# Fitting a nanobody to 4-coumarate:CoA ligase

This site on a Streptomyces 4-coumarate:CoA ligase mixes exposed hydrophobic side chains with histidines and charges of both signs. A binder has to cover the nonpolar patches while offering partners to the polar groups it takes out of water.

The target sequence, possibly one domain of the enzyme: MAGRTPTNIRGIVPADLEALLLGHHAIADAAVIGVPDPDGNEVPKAFVVRQRGAHLTEDEVIAYVASQVAPYKKVRRVEFLDSVPRAATGKILRRELRARERSSTPR

The starting nanobody: QVQLQESGGGSVQPGGSLTLSCAASGYSFRLLALGWFRQAPGKENEGVAAINSIGGVTTYADSVKGRFTISRDNAKDTVYLRMNSLKPEDTAIYYCASYYVDRSTGTQSRYWGQGTQVTVSS

Backbone model:
Amino acid sequence: MAGRTPTNIRGIVPADLEALLLGHHAIADAAVIGVPDPDGNEVPKAFVVRQRGAHLTEDEVIAYVASQVAPYKKVRRVEFLDSVPRAATGKILRRELRARERSSTPR
Amino acid sequence: QVQLQESGGGSVQPGGSLTLSCAASGYSFRLLALGWFRQAPGKENEGVAAINSIGGVTTYADSVKGRFTISRDNAKDTVYLRMNSLKPEDTAIYYCASYYVDRSTGTQSRYWGQGTQVTVSS
Repeated sequence: MAGRTPTNIRGIVPADLEALLLGHHAIADAAVIGVPDPDGNEVPKAFVVRQRGAHLTEDEVIAYVASQVAPYKKVRRVEFLDSVPRAATGKILRRELRARERSSTPR
Repeated sequence: QVQLQESGGGSVQPGGSLTLSCAASGYSFRLLALGWFRQAPGKENEGVAAINSIGGVTTYADSVKGRFTISRDNAKDTVYLRMNSLKPEDTAIYYCASYYVDRSTGTQSRYWGQGTQVTVSS
């Protein structure tokens, strides 16, 4: 076995933030990637699938994470999706999420 | 590779109490986020309560706040849902769920138990 955790956002393993997010009753699925903030720093962005019928806002997701992690691990952006892109094995296809970020408006 | 087994369901009158249990095996329990979900006939699956692995923070659906309490016992690899002041609208199949991440491959999955019926009627 390779013995190394996949590289991440400034020393953050995306899987750890994803596991934290999935510990919320209103979140059905989650994926995290690094994105640049306005100062050029890489910060975590969460892509969240809500449980069907659940009411959950970006601010609620951000606050939920912020109360439980060191400041540099805080999720700074949230986008809600209908589904997280996954391979047949269940692996998150982060390249597709990064491509989504490159094609979207900066807001 | 996580296996989940629920127990503690049953029938109770309105205002009554039940405690559901979910035993987990197949991975280090301390690392799992755990939750309870329910599905009433003809309705969508609803997240009811969850407890994460990092600090044990709990969240609850508004419909159960103040009445239901989720807790975990890492020594017994068990998560509980204590349900007080039960109402007929709480009638549902209750499912235990967990999130598992294989850190060596990055693969993610959620595991579900078989469900346990809770019926609240007079």

Every structure and binding effect here is computed, and none is measured. Residues are numbered sequentially along each chain, not by an antibody scheme. Each variant is compared with the template, the best design so far.

## CDR3 and CDR1

The binder's Thr107 rests against target Gly90. Does the T107I variant outperform the template?

No, it is predicted to bind far worse, and no reliable bound arrangement emerges. Isoleucine replaces a hydroxyl with extra hydrocarbon, which may be hard to accommodate beside this target loop. The edit is dropped.

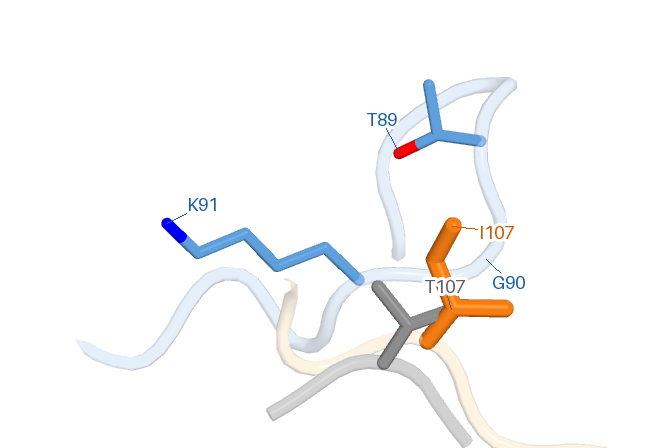
T107I beside target Thr89, Gly90 and Lys91, with the old side chain gray, the new one orange and target residues blue. The close-ups each come from a single predicted structure, whose polar contacts are dashed; some don't hold up in repeat predictions, and the text doesn't count them.

The binder's Ala33 only grazes target Ala19 and Gly23. What effect does A33I have on affinity?

Predicted affinity shows no discernible change. Ile33 reaches target Ala19 and Leu22, so there appears to be room for it, but the added contact brings no evident benefit. Alanine stays.

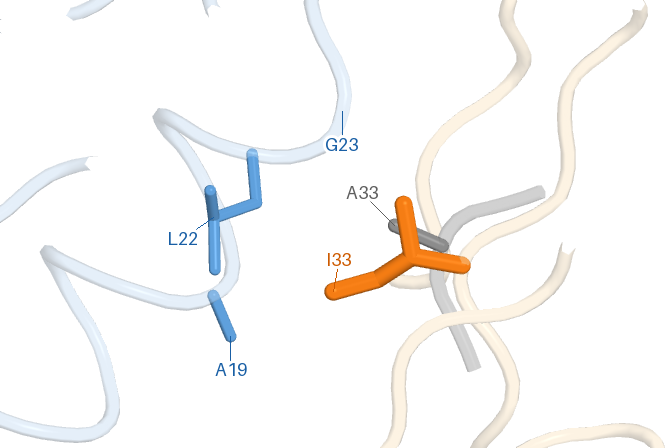
A33I with target Ala19, Leu22 and Gly23.

The binder's Arg103 lies against target Val13 and forms a salt bridge with Asp16. In which direction does R103Q push binding?

Downward, in the prediction. Gln103 touches target Ala15 and hydrogen-bonds to Asp16, but a neutral amide probably cannot replace the attraction between opposite charges. Arginine is retained.

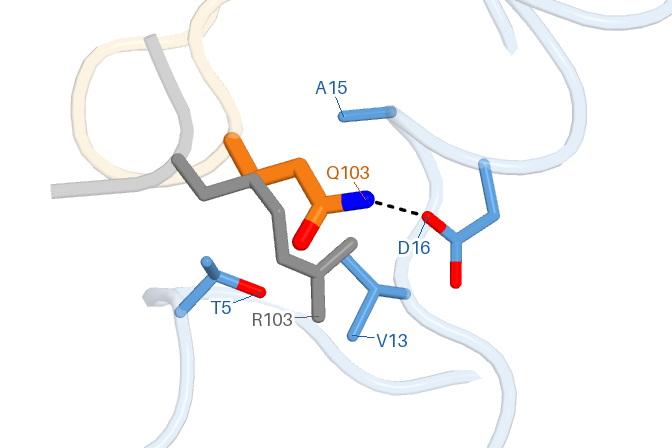
R103Q with target Val13, Ala15 and Asp16.

The binder's Gln108 hydrogen-bonds to target Arg86. Is Q108D an improvement on the template?

No, its computed binding is far poorer, and its placement is uncertain. Although aspartate might pair with Arg86, the target's Glu18 and Asp29 are also nearby and may repel it. The edit is discarded.

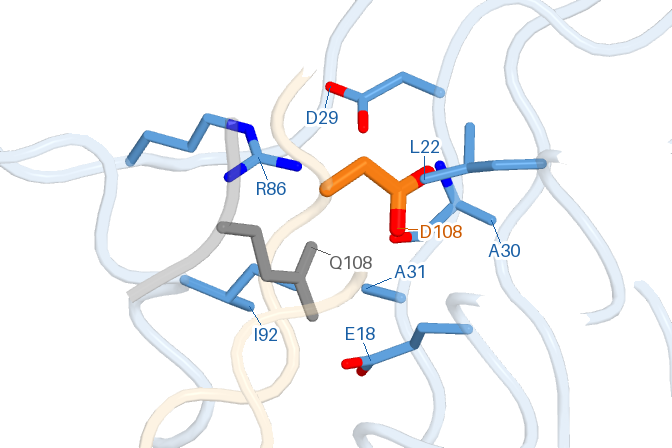
Q108D laid onto the template's pose, near target Glu18, Asp29 and Arg86.

## CDR2 and the polar positions of CDR3

The binder's Ile51 makes only glancing contact with target Gly23. How does I51M affect affinity?

Modelled affinity is about the same. Methionine also just brushes Gly23, suggesting that this side chain contributes little to the interface. The template keeps isoleucine.

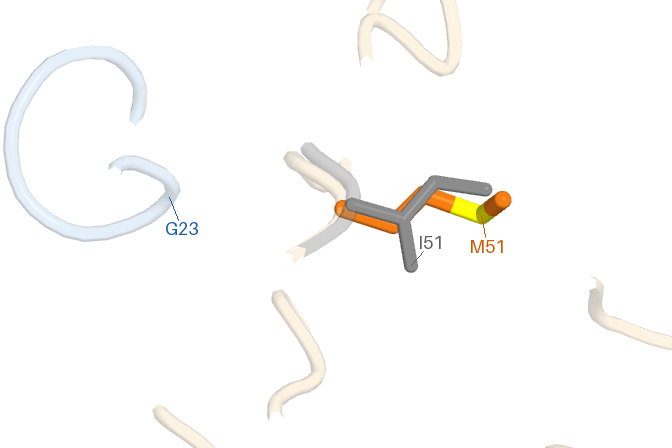
I51M beside target Gly23.

The binder's Ala50 sits against target His24 and His25. Which way does A50H move binding?

Predicted binding falls steeply, and the complex cannot be modelled with confidence. A likely explanation is that an imidazole ring crowds a space suited to a methyl group. Alanine remains.

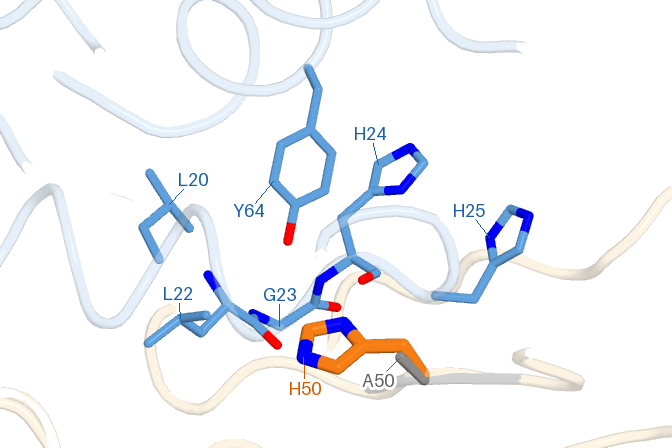
A50H laid onto the template's pose, near target Gly23, His24 and His25.

R103L replaces the binder arginine that meets target Val13 and pairs with Asp16. Does this variant beat the template?

No, it is expected to bind much more weakly, and it has no dependable pose. Leucine could in principle pack against valine, but it offers the aspartate neither a charge nor a hydrogen bond, which probably matters more. The edit is dropped.

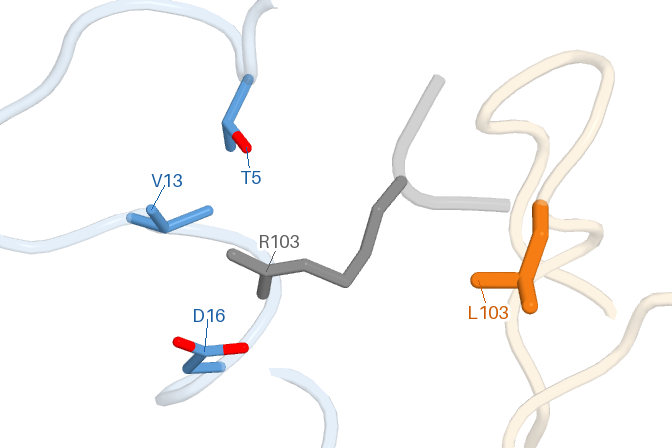
R103L laid onto the template's pose, near target Thr5, Val13 and Asp16.

Q108R replaces the binder glutamine that hydrogen-bonds to target Arg86. What happens to affinity?

Predicted affinity increases, and this variant becomes the template. Arg108 lies along target Leu22 and Asp29, forms a salt bridge with Asp29 and hydrogen-bonds to the backbone of Ala28. Elsewhere, binder Asn52 gains contact with target Gly23. These gains seem to outweigh the nearby positive charge of target Arg86. Together with the aspartate variant, this suggests that position 108 responds mainly to its acidic neighbours.

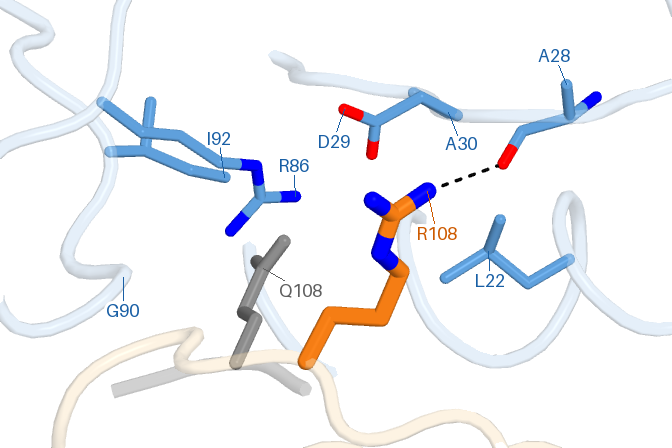
Q108R with target Leu22, Ala28, Asp29 and Arg86.

## Across the three binding loops

With Arg108 in place, the binder's Thr107 still touches target Gly90. In which direction does T107I push binding now?

Sharply downward again, according to the prediction, with no trustworthy bound structure. The difficulty seems to lie with isoleucine itself, since it appears beside either neighbour. Threonine is kept.

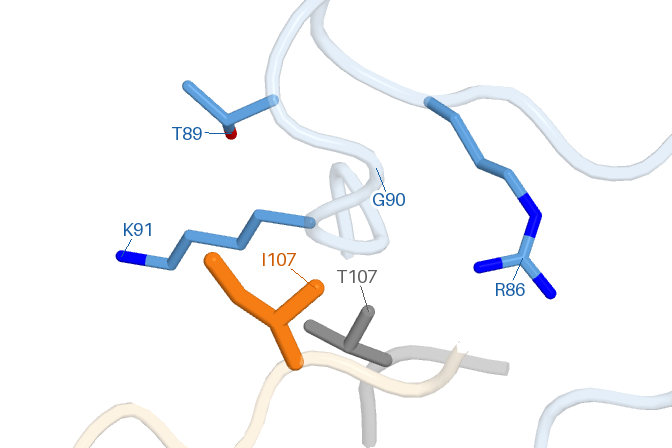
T107I with target Arg86, Thr89, Gly90 and Lys91.

In this template, the binder's Ala33 just skims target Gly23. Does adding A33I give a stronger binder?

No, computed performance is on par. Ile33 again meets target Ala19 and Leu22, while binder Ala50 loses contact with target His24. The gain and loss may offset each other, and the edit is not carried forward.

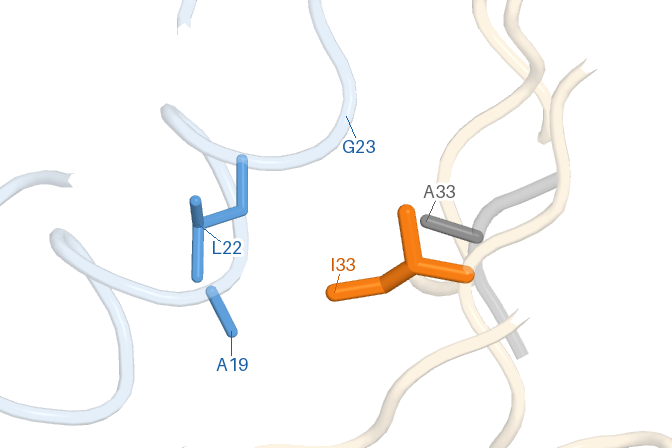
A33I near target Ala19, Leu22 and Gly23.

The binder's Val57 leans on target Gln68. What does V57Q do to affinity?

Modelled affinity decreases. Gln57 touches the same target residue, so the contacts do not explain the loss. Possibly a compact valine is less costly to hold in place than a flexible amide. Valine stays.

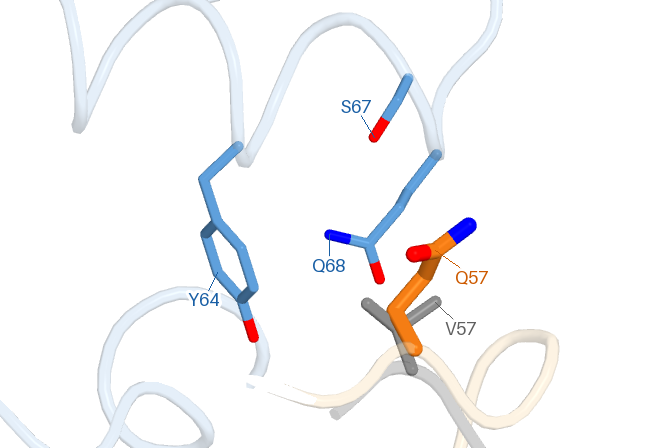
V57Q with target Tyr64, Ser67 and Gln68.

T107D puts a carboxylate where the binder's threonine meets target Gly90. Where does this edit take binding?

Predicted binding stays about level. Asp107 holds no steady target contact, and its neighbours rearrange. Binder Arg108 gains a salt bridge to target Glu18, shifts its hydrogen bond from the backbone of Ala28 to that of Ala30, and stops packing against Asp29. Binder Arg103 adds packing with target Asp16, while binder Gly106 loses its backbone hydrogen bond to target Arg86. These exchanges may roughly cancel, and position 107 appears to tolerate a small polar residue better than isoleucine. The template is unchanged.

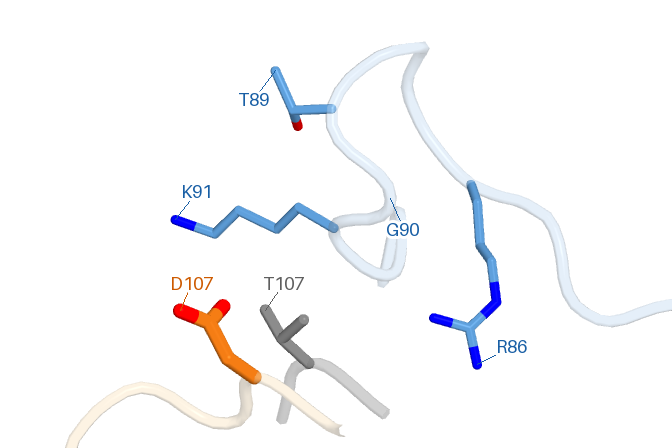
T107D with target Arg86, Thr89, Gly90 and Lys91.

## Around target Leu22, His25 and Asp16

The binder's Tyr99 rests on target Leu22. Does the Y99V variant outperform the template?

Yes, it is predicted to bind better, and it becomes the template with Arg108 retained. Val99 keeps the contact with Leu22, and binder Arg108 now also packs against target Arg86. A smaller hydrophobic side chain may be enough for the leucine while leaving the loop more room to settle.

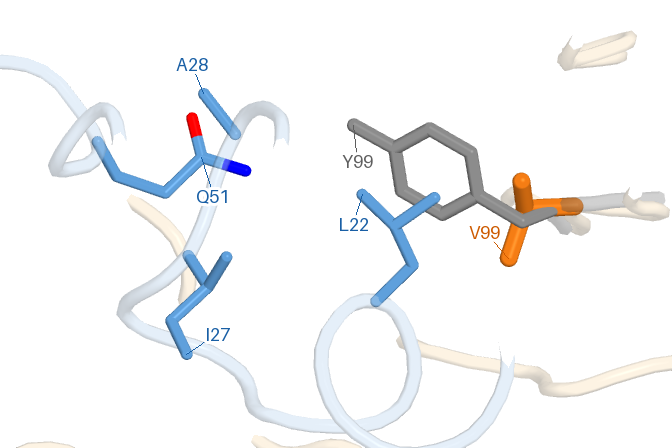
Y99V with target Leu22, Ile27, Ala28 and Gln51.

The binder's Thr59 nestles against target His24, His25 and Tyr64, hydrogen-bonding to both the backbone and side chain of His25. How does T59Q change affinity?

Computed affinity drops greatly, and no convincing pose is found. Glutamine can form hydrogen bonds, but its amide probably lies too far out to reproduce those of threonine. The edit is discarded.

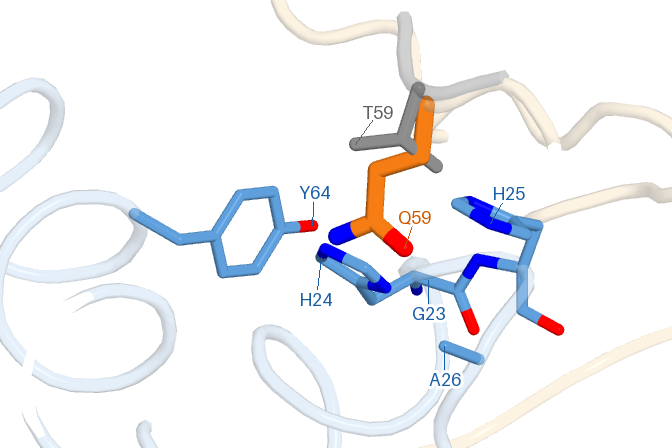
T59Q laid onto the template's pose, near target His24, His25 and Tyr64.

R103Y puts an aromatic ring where the binder's arginine touches target Val13 and pairs with Asp16. Which way does binding go?

Far downward, in the model. Tyr103 touches and hydrogen-bonds to Asp16, but the salt bridge is gone. Binder Asn52, Val101 and Thr105 also lose contact with target Gly23, Ala19 and Lys91, respectively. The missing charge, shared by every replacement here, is the likeliest cause, perhaps compounded by the rigid ring. Arginine stays.

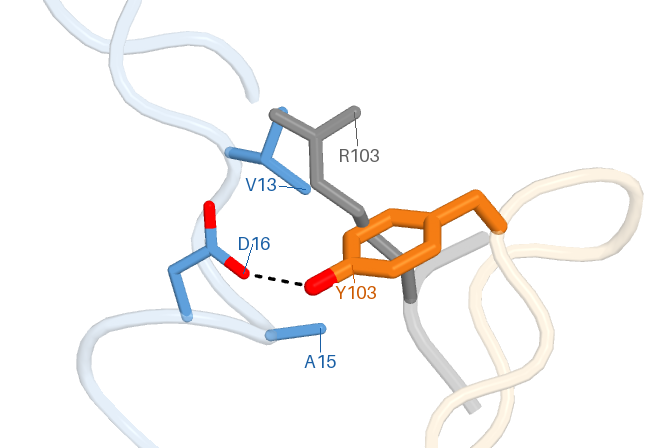
R103Y with target Val13, Ala15 and Asp16.

T59D replaces the binder threonine that hydrogen-bonds to target His25 and touches His24 and Tyr64. Does this variant surpass the template?

No, predicted binding is far weaker, with no reliable placement. Aspartate is short, but it lacks threonine's methyl group and hydrogen-bond donor. As with glutamine, the likely problem is the loss of a closely matched geometry. Threonine remains.

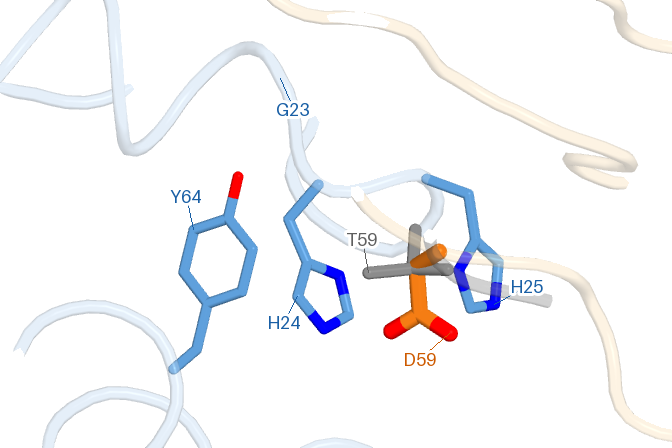
T59D with target Gly23, His24, His25 and Tyr64.

## The whole interface

The best design is Q108R/Y99V. It is predicted to bind far better than the starting nanobody, with moderate confidence in the modelled interface.

Its sequence: QVQLQESGGGSVQPGGSLTLSCAASGYSFRLLALGWFRQAPGKENEGVAAINSIGGVTTYADSVKGRFTISRDNAKDTVYLRMNSLKPEDTAIYYCASVYVDRSTGTRSRYWGQGTQVTVSS

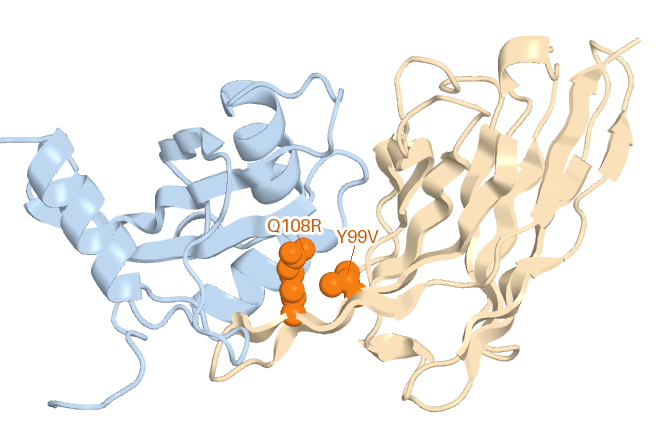
The final complex, with the target pale blue, the binder pale orange and the Q108R/Y99V side chains as orange spheres.

The predictions favor arginines at binder positions 103 and 108, facing target Asp16 and Asp29, and a compact hydrophobic residue at 99 against target Leu22. In CDR2 they favor small alanine at 50 and threonine at 59 beside the target histidines, with valine at 57. Hydrogen bonds from binder Asn52 to target Tyr64 and Gln68, and from the binder backbone at 60 and 61 to target His25, also support the modelled interface, though no edit tests them.

Extra bulk at binder position 33, methionine at 51 and aspartate at 107 bring no predicted benefit. The predictions argue against neutral replacements at 103, aspartate at 108, isoleucine at 107, histidine at 50, glutamine at 57, and glutamine or aspartate at 59.